# Substitutions in a minibinder against a DinB family protein

A phenylalanine on a loop marked one end of the binding site on this target, a DinB family protein from Bacillales. From there the site ran along helices bearing both nonpolar and charged side chains.

Target sequence: MDKTKVIEHHLDFIEFARVLRAFDEELLRKPITEGKWSIVEIIGHLIAWDKFILRDRIPYFFSENTFPAGPDVAALNERAAASARGRAVAIVLAEFSDGRTQLVEILKGMPNELWVAEIQINQSKLTLCSYFQGLMEHDLHHLAQMKEMIKS

Starting minibinder, 80 residues: SDDNFGGLTKEERLERIKRAYKSKVKMLKKAKKQYKEKKKEAKEDGEDVEELDKKYQEMFEYYKMMISLAEVLYEKVKNM

In silico complex, binder last:
């Protein structure tokens, strides 16, 4: 995956988050189905993972320091959803855009030779390319969810 | 407080969505043309096309998803 394509994706997602501001808060807070996340909770989930990546992964890619352990996934997801429910929609959307803008700036500043560099995250061996491609695939899953919620 | 973040008119919001839609349609068409040309050249040279196919299939799926999303957004905003 070309680094330019990953950057384009993040910019596209930021733009669609801006379009979400056009929608009524009721639509954005309505869960997909009973007991599932709303659009705002999905955005909150992405905020929490973006913060983890910015804090506990990116600074360690080329550091001599050991990567921090991954979080308790279920606990992080639950706290992220609860946090999104308790905050104004405009604040949640702005925070998402800010975190994604930081990711874009990091990617733009990354030398191309590092993009294909091999890294070891605990037991997993991968390139930065494959790492960020995996994050993009996760994003596309959630974009598909939000599309169906807006369509209905 | 001043909430200018919601200050775009309906028409301005629709125009932004339409611009994004047109951009992704153009990129999909360009990618399909490039894929067809590169695949023909690879086959004529006797080269394996597996990585080429995977790369372009991922690009097609991305642009198709973004086009579909723009269509949904446009219709929703239009009917607000």
């Amino acid at each position: 995956m070309d680094k330019t394509k990953v950057i384009e994706h993040h910019l596209d997602f930021i733009e669609f988050a801006r379009v979400l501001r056009a929608f009524d808060e009721e639509l954005l807070r309505k869960p997909i189905t009973e007991g599932k996340w709303s659009i705002v909770e999905i955005i909150g989930h992405l905020i929490a993972w973006d913060k983890f990546i910015l804090r506990d992964r990116i600074p360690y890619f080329f550091s001599e320091n050991t990567f921090p352990a991954g979080p308790d996934v279920a606990a992080l997801n639950e706290r992220a959803a609860a946090s999104a429910r308790g905050r104004a929609v405009a604040i949640v959307l702005a925070e998402f855009s800010d975190g994604r803008t930081q990711l874009v700036e990091i990617l733009k500043g990354m030398p191309n030779e590092l993009w294909v560099a091999e890294i070891q995250i605990n037991q997993s061996k991968l390139t930065l390319c494959s790492y960020f491609q995996g994050l993009m695939e996760h994003d596309l899953h959630h974009l598909a969810q939000m599309k169906e919620m807006i369509k209905s | 407080s001043d909430d200018n973040f919601g200050g775009l008119t309906k028409e301005e919001r629709l125009e932004r969505i339409k611009r994004a839609y047109k951009s992704k349609v153009k990129m999909l068409k360009k990618a399909k043309k490039q894929y067809k040309e590169k695949k023909k050249e690879a086959k004529e040279d006797g080269e394996d096309v597996e990585e080429l196919d995977k790369k372009y299939q991922e690009m097609f799926e991305y642009y198709k998803m973004m086009i579909s999303l723009a269509e949904v957004l446009y219709e929703k905003v239009k009917n607000m």

Every structure and binding outcome here came from computation, with no experimental measurement behind it.

That phenylalanine, target F23, met the end of the binder's second helix, which stretched back past target F16 and K147 to H9 and L140. The binder's first helix faced target E8, D12, E15, V19 and A22. Each mutant carried one substitution in the binder and was compared with the working design, meaning the best sequence up to that point.

## K to E at position 76

Changing K to E at position 76 sharply reduced predicted binding. This second-helix lysine had lain against target F23 and I150 and hydrogen-bonded to the I150 backbone. Glutamate is shorter and cannot normally donate such a bond, which may explain why the binder adopted another pose, with E76 paired to target R55.

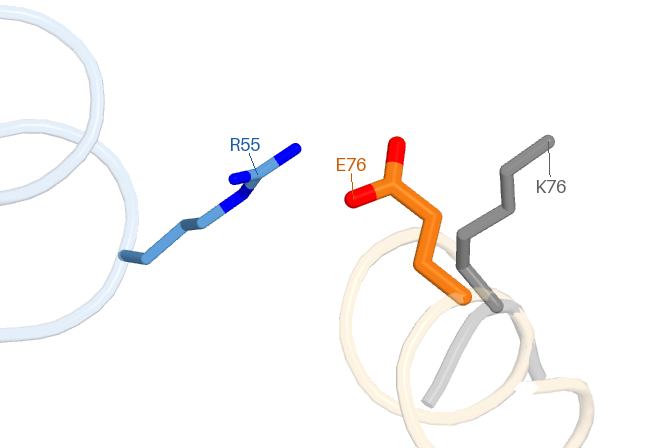
K to E at position 76 near target R55, with the old binder laid onto the new pose; the old side chain is gray, the new one orange and target residues blue. In every panel, a dashed line is a polar contact in that particular model; only those that persist from model to model count as bonds in the text.

## K to I at position 76

The mutant with K to I at position 76 came out far behind in the prediction. It could not be placed reliably on the target. Isoleucine offers nonpolar surface but lacks lysine's reach and amino group, so both substitutions suggested that this position needed a long chain ending in a hydrogen-bond donor.

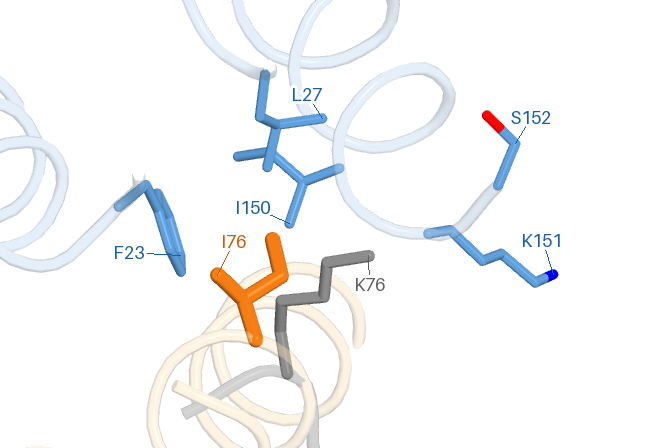
K to I at position 76, laid onto the earlier pose, with target F23, L27, I150, K151 and S152.

## L to A at position 73

L to A at position 73 was predicted to impair binding severely. From the second helix, leucine had reached a hydrophobic cluster of target F16, V19 and F23. Alanine's methyl group was probably too small to fill that space, and no dependable arrangement of the complex emerged.

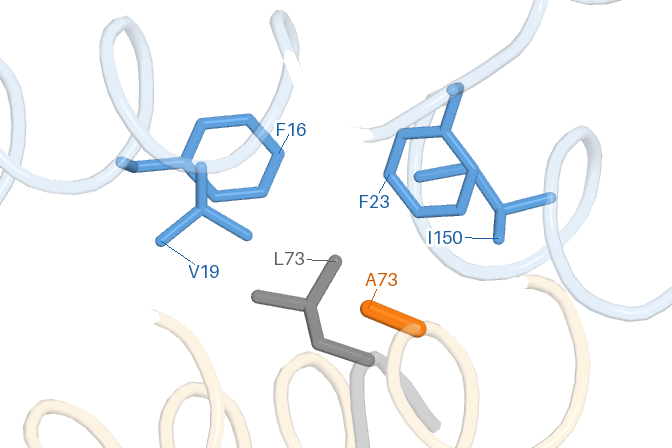
L to A at position 73, with target F16, V19, F23 and I150.

## G to D at position 7

Predicted binding improved with G to D at position 7. Neither residue kept a steady hold on the target from this loop, but nearby binder F5 gained contact with target R18 and V19. Aspartate allows less backbone freedom than glycine, so it may have favored a useful loop shape. This mutant became the working design.

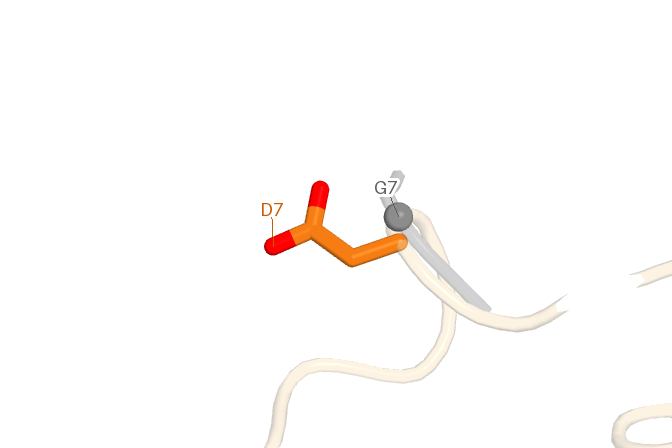
G to D at position 7, with no target residue close enough to draw.

## K to N at position 24

With K to N at position 24, predicted binding was reduced. The first-helix lysine had formed salt bridges with target E8 and D12, an acidic pair that short, neutral asparagine cannot balance. That loss plausibly drove the shift to a different pose, where N24 hydrogen-bonded to the backbone of target P59.

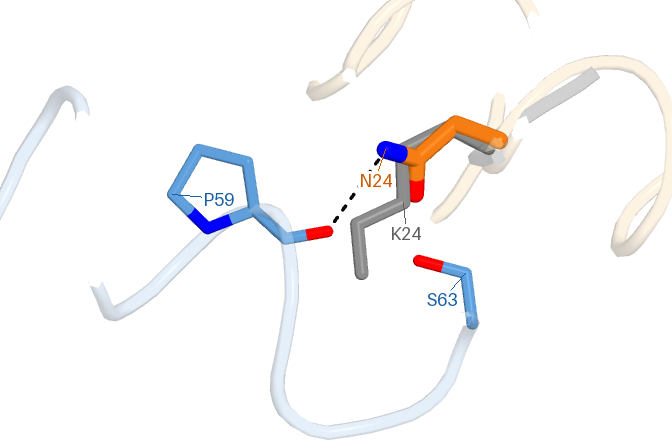
K to N at position 24 near target P59 and S63, with the old binder laid onto the new pose.

## M to K at position 66

Substituting M to K at position 66 put the mutant behind in the prediction. Methionine, on the second helix, had rested against target D12. Lysine made a salt bridge to that residue and a hydrogen bond to target H9, but binder Y62 lost its packing against H9, and binder F5 left target V19 and A22. The new polar bonds apparently did not repay the lost packing.

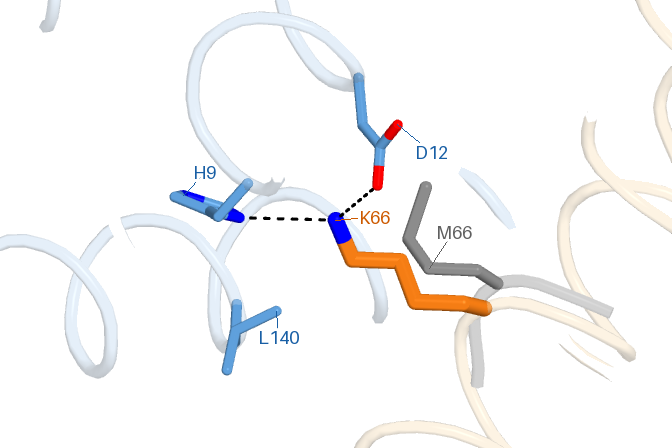
M to K at position 66, with target H9, D12 and L140.

## V to R at position 72

V to R at position 72 greatly reduced predicted binding. This second-helix valine had nestled among target K147, I150 and K151. Arginine probably brought too much bulk and positive charge next to those lysines. The binder docked differently, leaving R72 without a consistent partner.

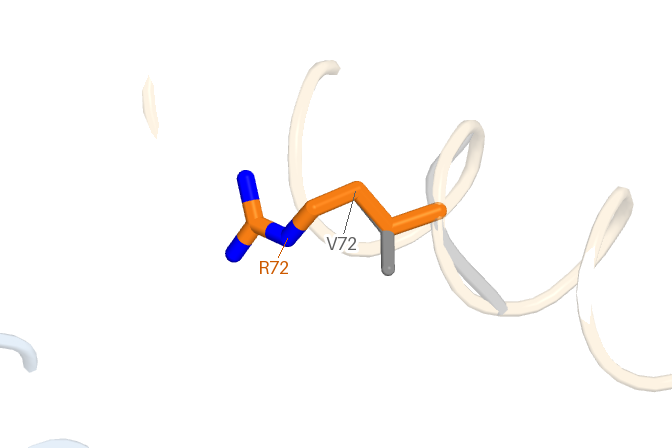
V to R at position 72, with the old binder laid onto the new pose and no target residue near enough to draw.

## L to E at position 8

The prediction placed L to E at position 8 far behind the working design. Neither side chain engaged the target steadily from this loop, yet the pose changed. Direct contacts did not explain the result, though leucine may have helped organize the binder's own structure.

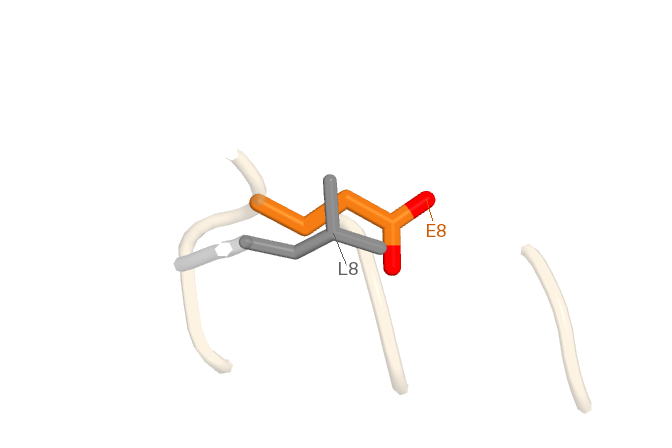
L to E at position 8, with the old binder laid onto the new pose and no target residue within drawing range.

## L to Y at position 69

Changing L to Y at position 69 was predicted to impair binding. Leucine had fitted against target F16 and K147 from the second helix, in a space perhaps too tight for a rigid ring with a hydroxyl. In a different pose, tyrosine met target L54, I58, P59 and I106 and hydrogen-bonded to the L54 backbone. A well-surrounded side chain thus did not guarantee a better complex.

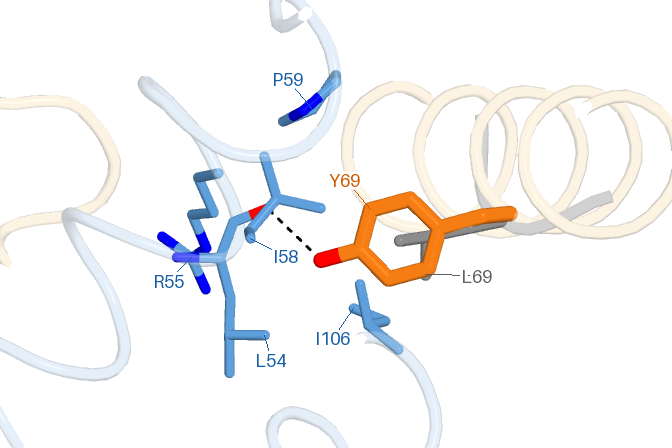
L to Y at position 69 near target L54, R55, I58, P59 and I106, with the old binder laid onto the new pose.

## Y to Q at position 62

Predicted binding was strongly reduced by Y to Q at position 62. The second-helix tyrosine had pressed against target H9, M136 and L140 while hydrogen-bonding to D12. Glutamine retained only M136 and L140, suggesting that the ring and hydroxyl were needed to span this patch. Binder M66 also lost target D12, although binder M65 gained L140.

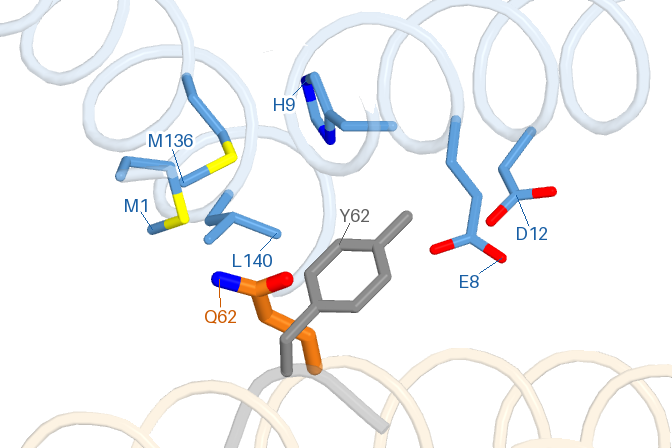
Y to Q at position 62, with target M1, E8, H9, D12, M136 and L140.

## D to N at position 3

D to N at position 3 left predicted binding essentially unchanged. The loop aspartate had only grazed target R18, and asparagine made similarly faint contact with target R21. The charge seemed to matter little at this fringe, and the working design kept D3.

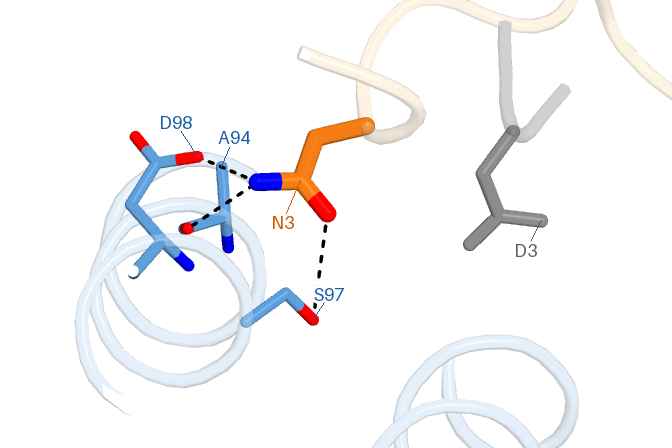
D to N at position 3 near target A94, S97 and D98, with the old binder laid onto the new pose.

## R to K at position 16

The mutant carrying R to K at position 16 came out behind in the prediction. Both side chains formed a salt bridge from the first helix to target E15, and both sat near the like charge of target R18. The difference appeared at binder F5, which lost target R18 and V19, so the cost may have been indirect.

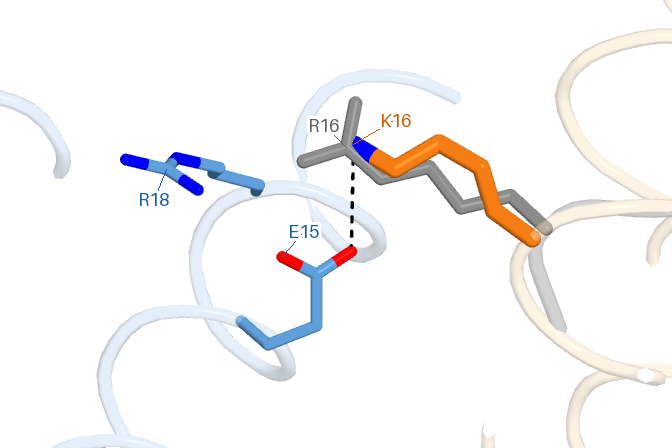
R to K at position 16, with target E15 and R18.

## M to L at position 65

M to L at position 65 was predicted to impair binding by a wide margin. Methionine had extended from the second helix across target L143, A144 and K147. Leucine kept A144 and picked up L140 but missed the others. Although both are hydrophobic, the longer, unbranched chain probably followed this surface better.

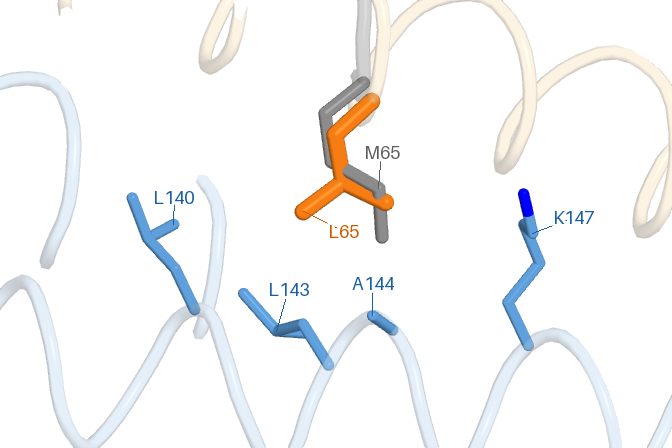
M to L at position 65, with target L140, L143, A144 and K147.

## Y to K at position 62

With Y to K at position 62, the mutant fell far behind in the prediction. Its placement on the target was uncertain. Lysine could in principle pair with target D12, but like glutamine it lacks the ring that had covered target H9, M136 and L140, a likely reason for both results.

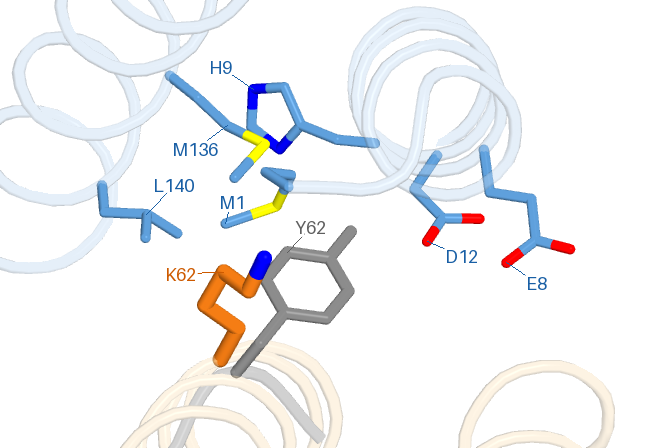
Y to K at position 62, with target M1, E8, H9, D12, M136 and L140.

## M to Q at position 80

Predicted binding stayed about level after M to Q at position 80. The binder's terminal residue traded packing against target F23 for a hydrogen bond to the backbone of target A22, while binder L73 gained target I150. These changes may have roughly cancelled, and M80 was retained.

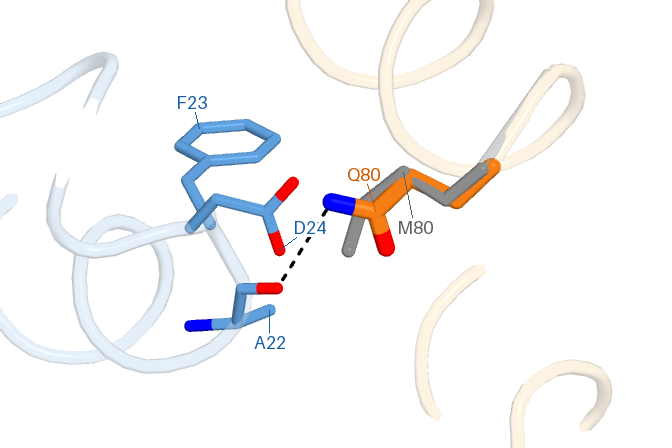
M to Q at position 80, with target A22, F23 and D24.

## K to R at position 24

K to R at position 24 reduced predicted binding drastically. Arginine preserved the charge that had complemented target E8 and D12, yet gave no trustworthy pose. Together with the asparagine mutant, this suggested that lysine's shape mattered as well as its charge, though there were no reliable contacts to show how.

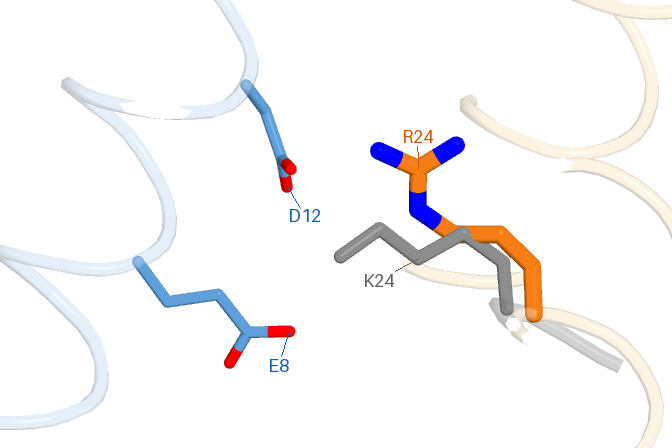
K to R at position 24, laid onto the earlier pose, with target E8 and D12.

## R to T at position 13

The mutant with R to T at position 13 came out ahead in the prediction. Threonine kept this first-helix position against target A22. In the nearby loop, binder D7 gained a salt bridge to target R21 and binder L8 settled against target R18, while binder F5 lost target V19 and A22. Removing a long, positive side chain near the target's arginines may have let the loop reseat. T13 joined D7 in the working design.

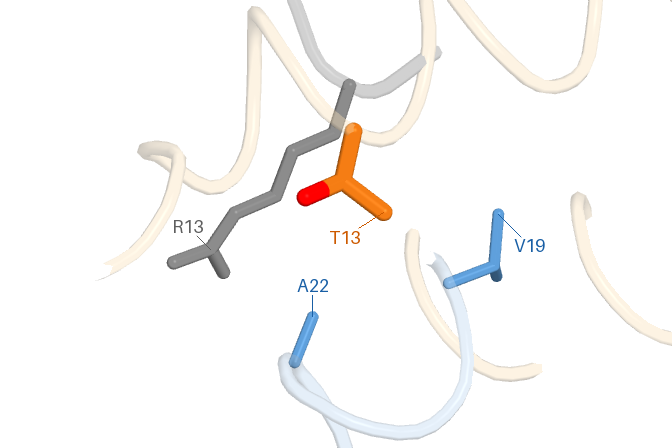
R to T at position 13, with target V19 and A22.

## R to H at position 16

R to H at position 16 made no appreciable difference to predicted binding. Histidine only brushed target E15 and R18, giving up the salt bridge but presumably easing the repulsion too, and binder T13 gained target V19. Lysine, tried before T13 was present, had kept both charge interactions. R16 stayed in the working design.

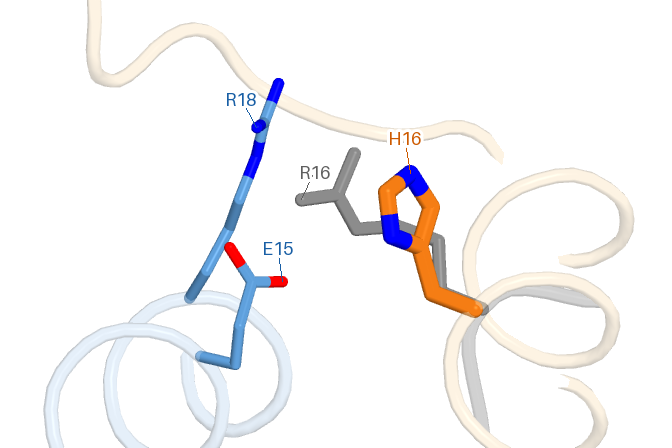
R to H at position 16, with target E15 and R18.

## The design carried forward

The best design combined G to D at position 7 with R to T at position 13. It came out far ahead of the start in the prediction, with a confidently modelled interface.

Final sequence: SDDNFGDLTKEETLERIKRAYKSKVKMLKKAKKQYKEKKKEAKEDGEDVEELDKKYQEMFEYYKMMISLAEVLYEKVKNM

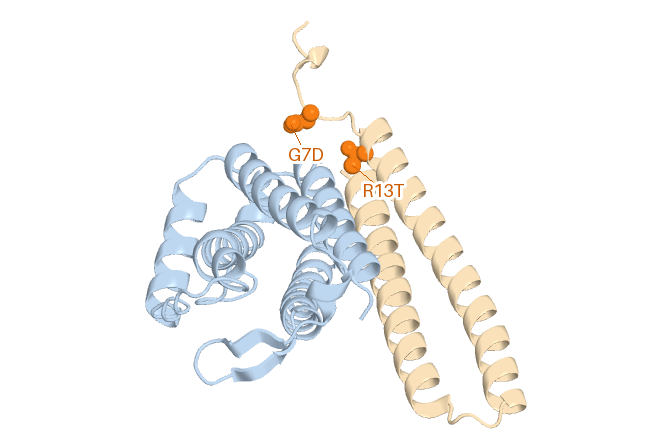
The final complex, with the target pale blue, the binder pale orange and the side chains that differ from the start as orange spheres.

## What this target wanted from a binder

The predictions favored a closely fitted second helix. That meant tyrosine at 62 for target H9, D12, M136 and L140, and flexible methionine at 65 for target L143 and A144. Leucines at 69 and 73 covered the hydrophobic patch around target F16, and compact valine at 72 sat between target K147 and K151. Lysine was preferred at 76, along target F23 and I150, and on the first helix at 24, facing target E8 and D12.

Near target R18, R21 and A22, the predictions favored aspartate at 7, leucine at 8 and threonine at 13. Positions 3 and 80 tolerated the amides tried, and position 16 accepted histidine, though lysine fell behind in an earlier background.

The changes to avoid, by these predictions, were shrinking binder L73, enlarging L69, removing the ring at 62, and introducing the charges tried at 8, 66 or 72. Even conservative substitutions at 24 and 65 sharply reduced predicted binding, so matching charge or hydrophobicity appeared insufficient without a matching shape.